# Reading a nanobody's interface with ParE

The target is plasmid stabilization system protein ParE, from Flavobacteriaceae.

Target sequence: MGKKIIWSPSSLRQLEIIHQDILQLSKSLKIADGFIDDIIKSTDILISQPDIYTLDDNKIKNDGSYRSYEIRTYQISYRILTHTIRIIRVRYSGKEPRQH

Starting nanobody, numbered sequentially rather than by an antibody scheme: QVQLVESGGGLVQPGGSLRLSCAASGFTFSKYSMNWVRQPPGKGLEWVSGIYPDPNTLTYADSVEGRFTIIRDNDKKMVYLQMTSLKTEDTAVYYCAKDKHPGIMRGFSLDALDSEGQGTQVTVSS

Predicted complex (target, then binder):
């Protein structure tokens, strides 16, 4: 049994905001749903290669377990634990990084 | 017709364990995220946990993370909630629920849920 990917409540609320924004802009539930599905599926590689992406430089007191990557102009921040990958934050990455 | 049938509730002491089951039919189960929600006595619905069509992608409310485990079996069309370290605050009717649309996981917003079963009572009391 490989690692599990666990989305934090905070990261799910951020997906909801992204979904609502895309739905408003596109007027298409299918486009908005597809965008969210792409973000969720982008985490699949982390099960087999949890350290494929760089350390999250914006994380205060990073013990080496916090990493991030970008997909579709959104930054995904995650933490590697013994049996899980925890998705911490999903945010638009078009401007300056913010600490978390 | 979508049917969700919950079972496995009961009376248990604090610190105890229970495993809830949900049998699903009437839709393409493997395409939908599934959720557990609960209704404590005298309160509204509270989302507990969700699982993406891929069984490895999960989410939990802060109040249950580390104590509850959500599991799905797409072949048997079953969802489970393994509960451990139960507290009196966990007393509620527990419902299995499906997200409205395939391929998404939005059940933490109760408005995104489509169908619920009849529920199974969990009572945690000394």
């Amino acid at each position: 049994m490989g690692k599990k990917i666990i989305w934090s409540p905070s990261s799910l609320r951020q997906l909801e905001i992204i979904h609502q924004d895309i739905l408003q802009l596109s007027k298409s539930l299918k486009i908005a749903d597809g965008f969210i599905d792409d973000i969720i599926k982008s985490t699949d590689i982390l099960i087999s290669q949890p350290d494929i992406y760089t350390l999250d430089d914006n994380k205060i007191k990073n013990d080496g377990s916090y990493r991030s990557y970008e997909i579709r102009t959104y930054q995904i921040s995650y933490r590697i634990l013994t049996h899980t990958i925890r998705i911490i934050r999903v945010r638009y990455s078009g401007k300056e990084p913010r600490q978390h | 017709q979508v049917q969700l049938v919950e079972s496995g509730g009961g009376l248990v002491q604090p610190g105890g364990s229970l495993r809830l089951s949900c049998a699903a039919s009437g839709f393409t189960f493997s395409k939908y995220s599934m959720n557990w929600v609960r209704q404590p006595p005298g309160k509204g619905l509270e989302w507990v946990s969700g699982i993406y069509p891929d069984p490895n992608t999960l989410t939990y409310a802060d109040s249950v993370e580390g104590r509850f485990t959500i599991i799905r079996d797409n072949d048997k069309k079953m969802v489970y909630l393994q509960m451990t370290s139960l507290k009196t605050e966990d007393t509620a009717v527990y419902y299995c629920a499906k997200d409205k649309h395939p391929g998404i996981m939005r059940g933490f917003s109760l408005d995104a849920l489509d169908s619920e079963g009849q529920g199974t009572q969990v009572t945690v009391s000394s």

None of these binders has been made or tested, so every structure and binding effect is a prediction.

## The target's strand and the helix beside it

Round 1 changes the binder's Asn56 to Trp. The asparagine hydrogen-bonds to the target's Lys4, pairs backbones with Ile5 and rests against Ile47. Compared with the starting design, the substitution produces looser predicted binding. The variant cannot be placed reliably on the target, so a poor fit of the large ring in these surroundings is only a guess.

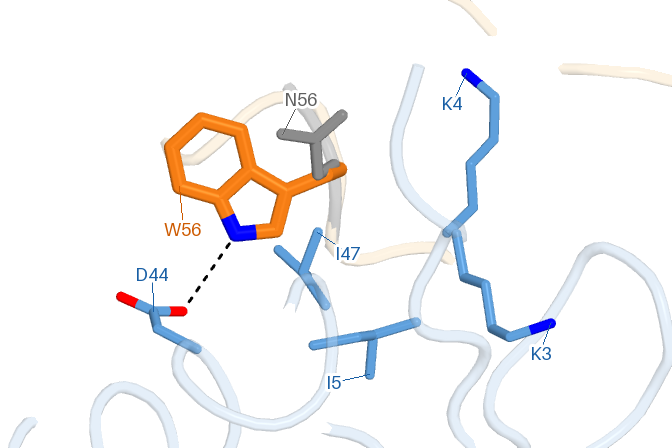
Binder Asn56 to Trp near target Lys3, Lys4, Ile5, Asp44 and Ile47, with the old side chain gray, the new one orange and target residues blue. These views use one predicted model apiece and draw its polar contacts as dashes; some don't hold up in repeat predictions, and the text doesn't count them.

Round 2 changes Leu58 to Val. This binder leucine lies against the target's Lys4 and Ile6, while its backbone hydrogen-bonds to those of Ile5 and Trp7. The substitution is expected to weaken binding. No dependable structure emerges, but the shorter valine may cover the strand less well.

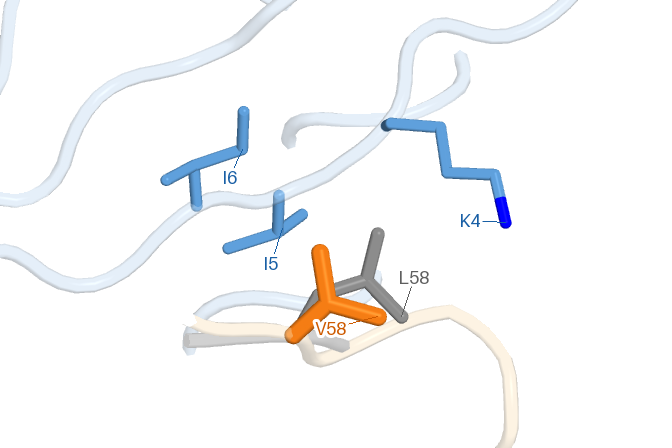
Binder Leu58 to Val, with target Lys4, Ile5 and Ile6.

Round 3 combines Tyr52 to Met with Leu58 to Phe. The binder's tyrosine hydrogen-bonds to Asp37 and touches Ile40 on a target helix, while the leucine lines the strand. The predicted consequence is greatly weakened binding. The new contacts are uncertain, and a lost hydrogen bond, a crowded strand or both could be responsible.

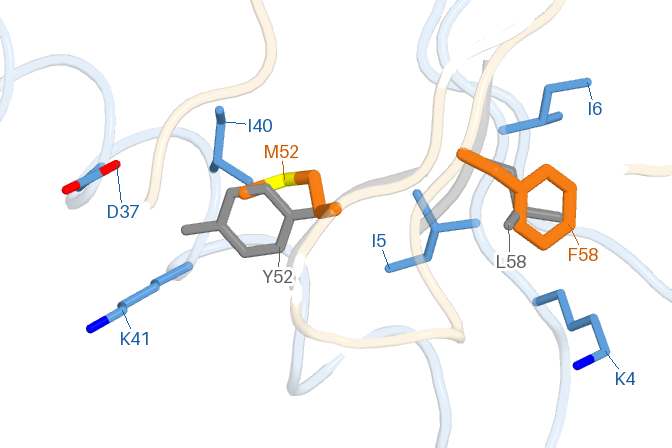
Binder Tyr52 to Met and Leu58 to Phe, with target Lys4, Ile5, Ile6, Asp37, Ile40 and Lys41.

Round 4 changes Pro55 to Gln, where the binder only grazes the target's Lys4. Modelled binding is equivalent to that of the starting design, which stays in place. A backbone hydrogen bond to Lys4 appears, but the bond from binder Thr59 to the backbone of target Trp7 disappears, perhaps cancelling the gain.

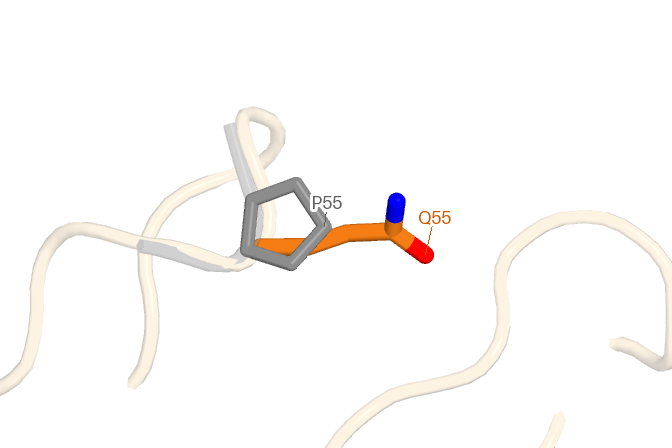
Binder Pro55 to Gln, with no target residue near enough to draw.

Round 5 pairs Thr57 to Ile with Leu58 to Tyr. The binder's threonine brushes the target's Ile5, Trp7 and Ile40, next to the leucine on the strand. The pair is expected to weaken binding sharply, and it yields no trustworthy complex. An aromatic ring may fit badly at position 58, though neither this round nor round 3 isolates that effect.

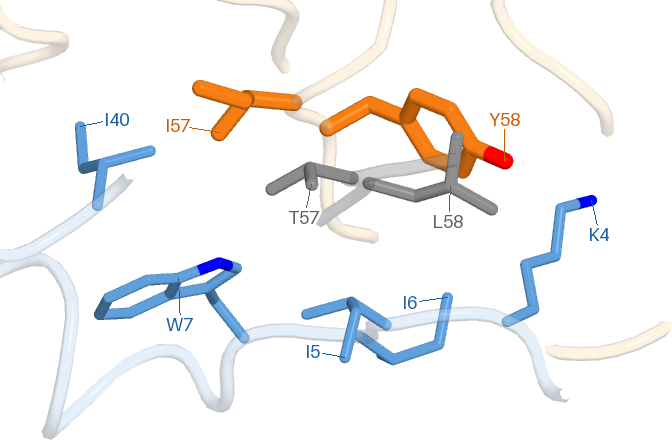
Binder Thr57 to Ile and Leu58 to Tyr, with target Lys4, Ile5, Ile6, Trp7 and Ile40.

## Around the target's Leu12

Round 6 changes the binder's Phe108 to Leu, removing a ring that leans on the target's Leu12 and Glu16. The computed consequence is preserved binding, and the substitution is not adopted. Leucine settles against the target's Pro9, Leu12 and Arg13, apparently trading one patch of packing for a comparable one.

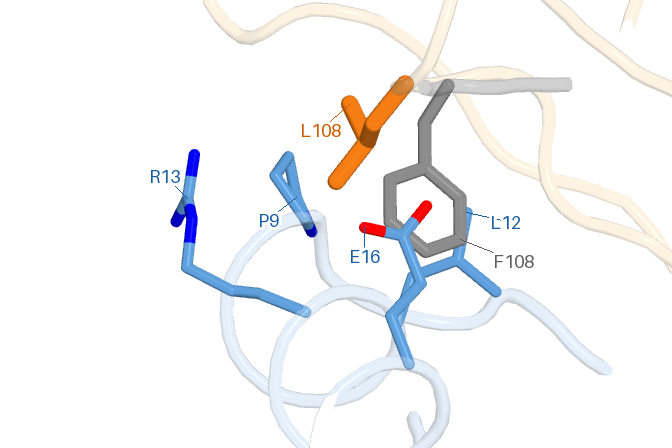
Binder Phe108 to Leu, with target Pro9, Leu12, Arg13 and Glu16.

## Between the target's Lys4 and Asp44

Round 7 changes Asn56 to Asp, at the binder's contact with target Lys4, Ile5 and Ile47. Against the starting design, this produces much looser predicted binding. There is no reliable structure to inspect. Although Lys4 might welcome an acid, the added charge may be repelled by the target's Asp44 and the binder's own Asp54.

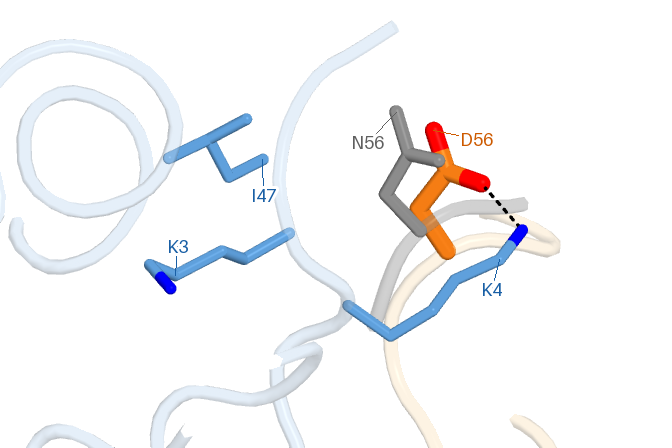
Binder Asn56 to Asp, with target Lys3, Lys4 and Ile47.

Round 8 combines Asn56 to Val with Leu58 to Tyr. Both original binder residues contact the target's Lys4 and pair with the backbone of its strand. The combination is expected to weaken binding greatly. Its geometry is unresolved, but a branched valine and a bulky tyrosine could each disturb that pairing.

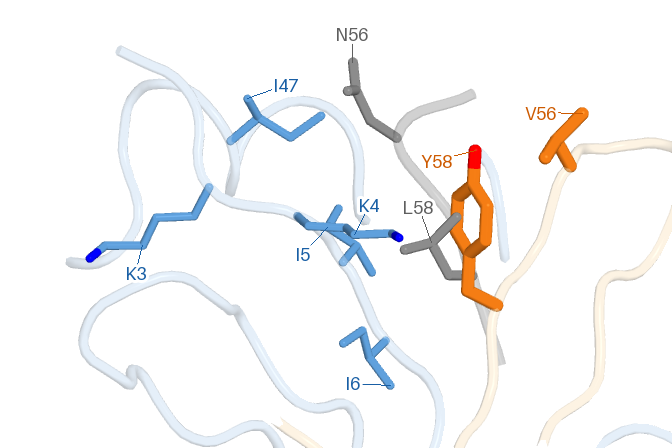
Binder Asn56 to Val and Leu58 to Tyr, with target Lys3, Lys4, Ile5, Ile6 and Ile47.

Round 9 changes the binder's Asp54 to Asn. The aspartate sits near another negative charge, the target's Asp44. The predicted consequence is strengthened binding, and this becomes the best design so far. Asn54 hydrogen-bonds to Asp44. The amide has nearly the same shape as the acid but is neutral and can donate a hydrogen bond, so it probably turns repulsion into attraction.

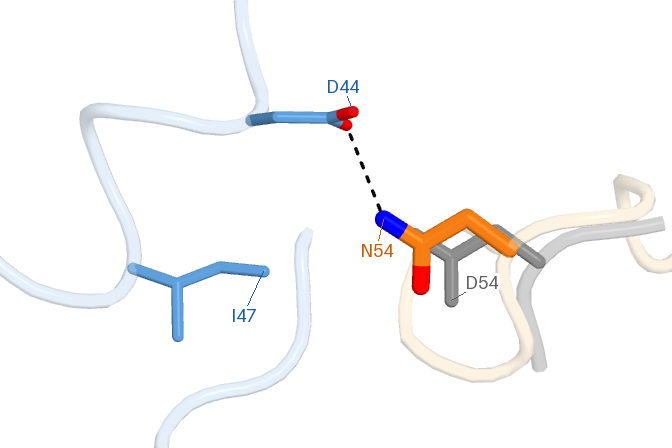
Binder Asp54 to Asn, with target Asp44 and Ile47.

Round 10 changes Tyr52 to Leu. With Asn54 in place, the binder's tyrosine hydrogen-bonds to the side chain and backbone of target Asp37 and lies against Ile40 and Lys41. Compared with the best design so far, leucine produces looser modelled binding. It keeps only the Ile40 contact, and binder Thr59 loses its hydrogen bond to target Trp7. New packing by binder Trp47 on target Leu12 and binder Thr57 on target Ile5 seems insufficient to replace the polar contacts.

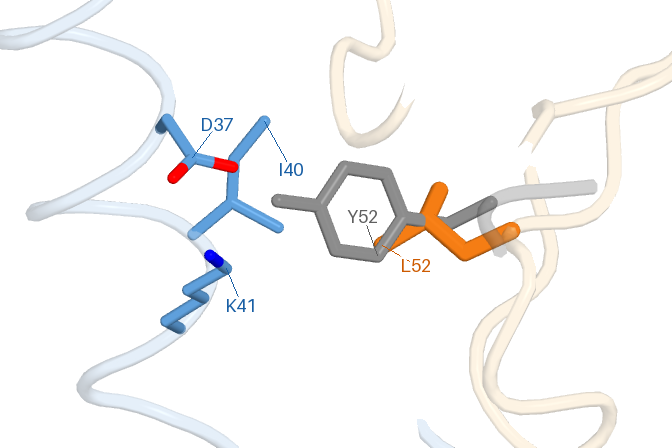
Binder Tyr52 to Leu, with target Asp37, Ile40 and Lys41.

Round 11 pairs Tyr52 to Met with Asn56 to Pro, altering the binder residues that hold the target's helix at Asp37 and its strand at Lys4 and Ile5. The pair is expected to weaken binding severely. The variant has no dependable placement. Methionine lacks the tyrosine hydroxyl and proline constrains the backbone, so either may contribute.

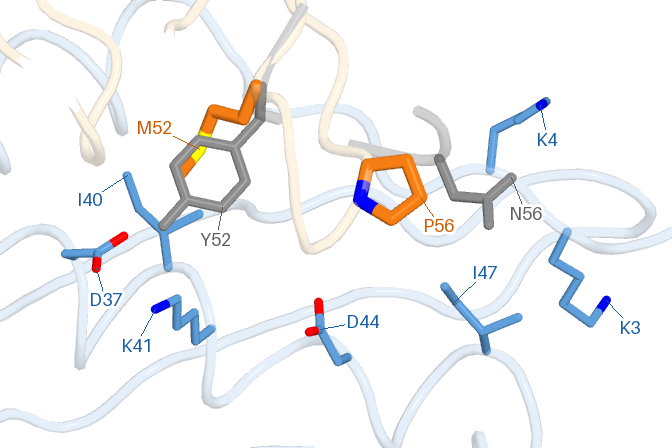
Binder Tyr52 to Met and Asn56 to Pro, overlaid on the earlier design's pose, with target Lys3, Lys4, Asp37, Ile40, Lys41, Asp44 and Ile47.

## The helical surface around the target's Asp33

Round 12 changes the binder's Gly103 to Arg. The glycine makes only glancing contact with the target's Asp33 and Asp37. The computed consequence is weakened binding. Arginine merely skims Asp37 without forming a salt bridge, and binder Tyr52 loses its packing against target Lys41. The long side chain may unsettle its neighbours while gaining little from the nearby acids.

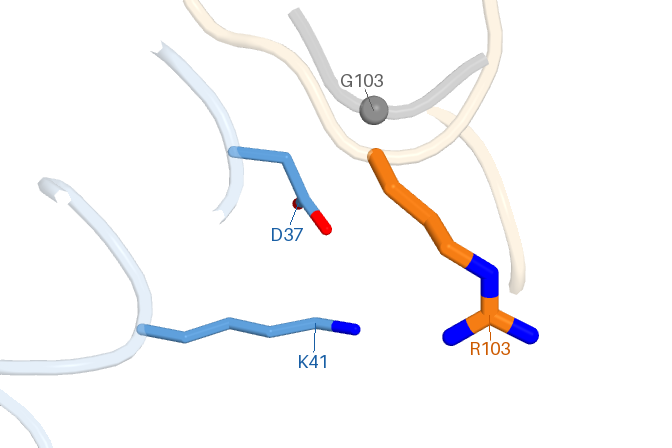
Binder Gly103 to Arg, with target Asp37 and Lys41.

Round 13 changes His101 to Asn, where the binder rests on the target's Leu29. Predicted binding is equivalent to that of the best design so far, so histidine stays. Asparagine only brushes the target's Leu29 and Asp33, which suggests that the histidine's packing contributes little.

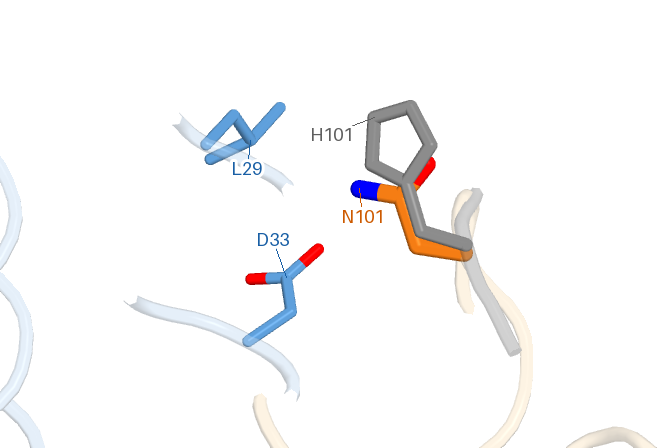
Binder His101 to Asn, with target Leu29 and Asp33.

Round 14 changes His101 to Arg, at the same contact with target Leu29. The substitution is expected to improve binding and is carried forward. Arginine keeps the Leu29 contact, lies along the target's Asp33 and forms a salt bridge with it. The contrast with position 103 suggests that a positive charge helps when it is placed to pair with an acid.

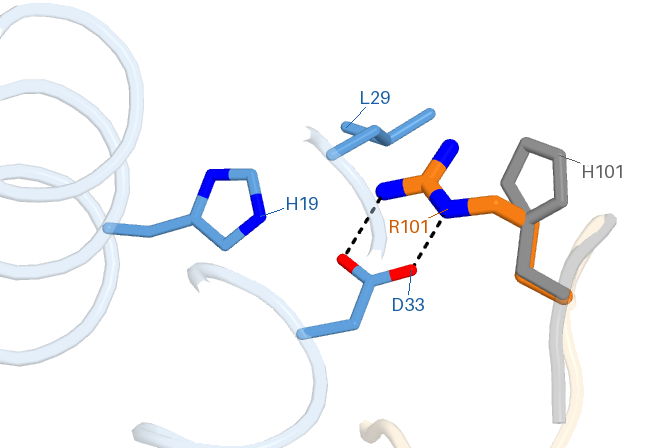
Binder His101 to Arg, with target His19, Leu29 and Asp33.

Round 15 changes the binder's Ile104 to Leu. The isoleucine sits against the target's Asp33. The modelled consequence is strengthened binding, and leucine is kept. It still touches Asp33 and now also reaches the target's Ile36. The side chains are the same size, so moving the branch point probably improves the hydrophobic fit.

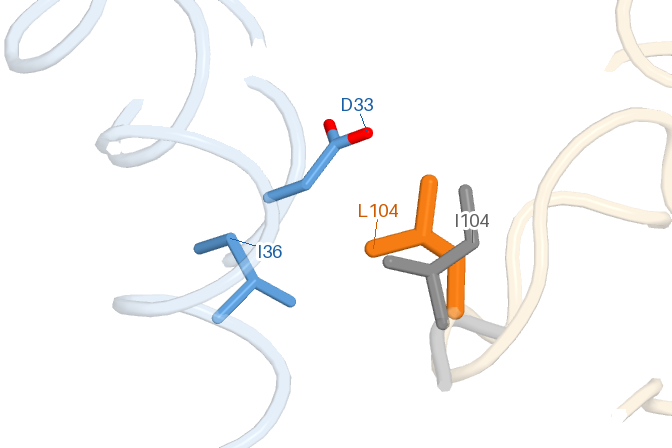
Binder Ile104 to Leu, with target Asp33 and Ile36.

## The target's Asp44 and Leu12 patches

Round 16 combines Asn56 to Trp with Phe108 to Leu. The binder's asparagine contacts target Lys4, Ile5 and Ile47, and its phenylalanine now touches target Leu12 and Arg13. Compared with the best design so far, the pair produces tighter predicted binding, and both substitutions are kept.

Trp56 gives up Lys4 but retains the Ile5 backbone pairing and the Ile47 contact, while pressing against target Asp44 and hydrogen-bonding to it. Leu108 adds a contact with target Pro9. Elsewhere, binder Trp47 meets target Leu12, and binder Thr59 loses its hydrogen bond to target Trp7.

Neither substitution helps on its own in the starting design. Perhaps removing the charge at position 54 lets tryptophan settle beside Asp44, but other positions have changed too, and the credit cannot be assigned.

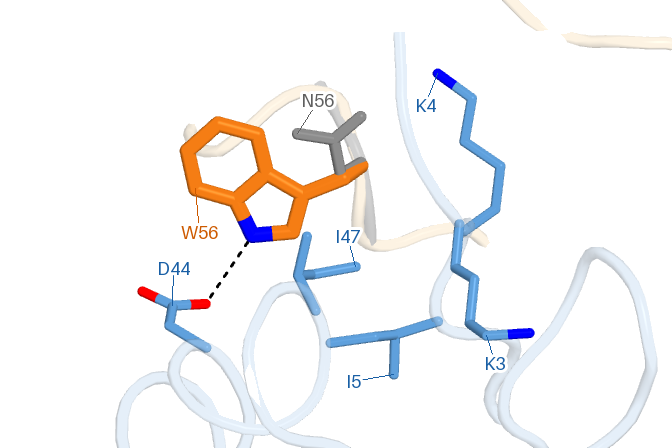
Binder Asn56 to Trp, with target Lys3, Lys4, Ile5, Asp44 and Ile47.

Round 17 changes Asn54 to Arg, replacing the binder amide that hydrogen-bonds to target Asp44. This is expected to weaken binding greatly, so asparagine stays. Arginine forms a salt bridge with Asp44 but also lies against the target's positively charged Lys41. Although binder Thr59 regains its bond to target Trp7, binder Trp47 and Met105 lose target Leu12, and Met105 also loses Ile40. Repulsion and lost packing likely outweigh the salt bridge.

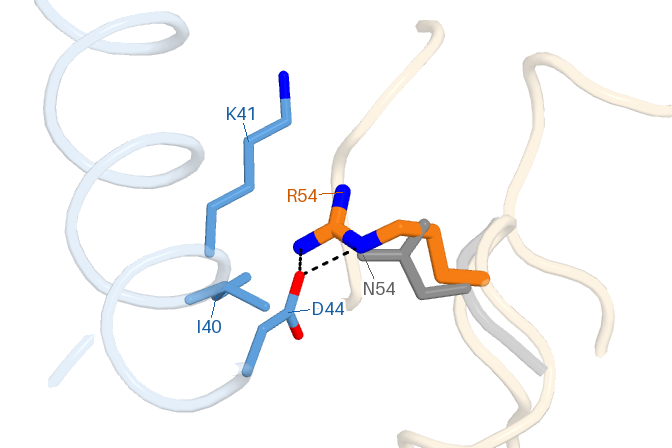
Binder Asn54 to Arg, with target Ile40, Lys41 and Asp44.

## The whole interface

The best design overall comes from round 16 and is predicted to bind far better than the starting nanobody, with a confidently modelled interface. It carries Asp54 to Asn, Asn56 to Trp, His101 to Arg, Ile104 to Leu and Phe108 to Leu.

Final sequence: QVQLVESGGGLVQPGGSLRLSCAASGFTFSKYSMNWVRQPPGKGLEWVSGIYPNPWTLTYADSVEGRFTIIRDNDKKMVYLQMTSLKTEDTAVYYCAKDKRPGLMRGLSLDALDSEGQGTQVTVSS

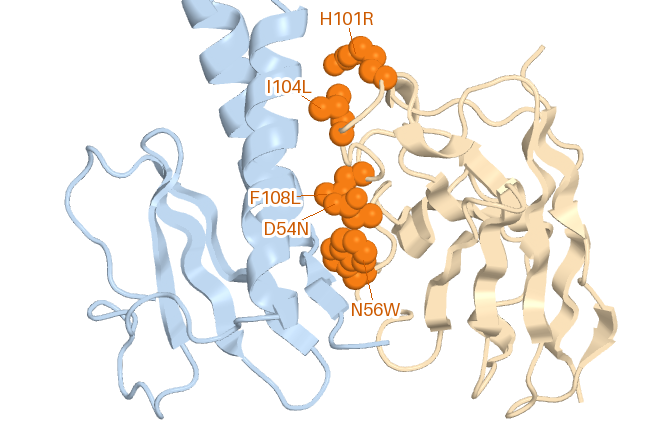
The final complex, with the target pale blue, the binder pale orange and the side chains that differ from the start as orange spheres.

The predictions favor a binder that pairs its backbone with the target's strand at Ile5 and Trp7, through positions 56 and 58. Leucine is preferred at 58, while tryptophan at 56 is favored only alongside the other retained substitutions. Along the target's acidic helix, they favor a well-placed partner for each acid: arginine at binder position 101 for Asp33, tyrosine at 52 for Asp37, and a small neutral hydrogen-bond donor at 54 for Asp44.

Hydrophobic packing supports these contacts, with leucine at binder position 104 reaching target Ile36, and leucine or phenylalanine at 108 covering target Leu12. Binder Met105 adds packing, and binder Glu65 and Arg106 form salt bridges with target Arg86 and Glu16 respectively, though no round tests them.

The predictions disfavor acids at binder positions 54 and 56, valine at 58 and nonpolar replacements for Tyr52. Aromatic rings at 58 are suspect, although they appear only in paired substitutions. Arginine is also disfavored at 103, where it finds no salt bridge, and at 54, where reaching the target's Asp44 brings it up against Lys41.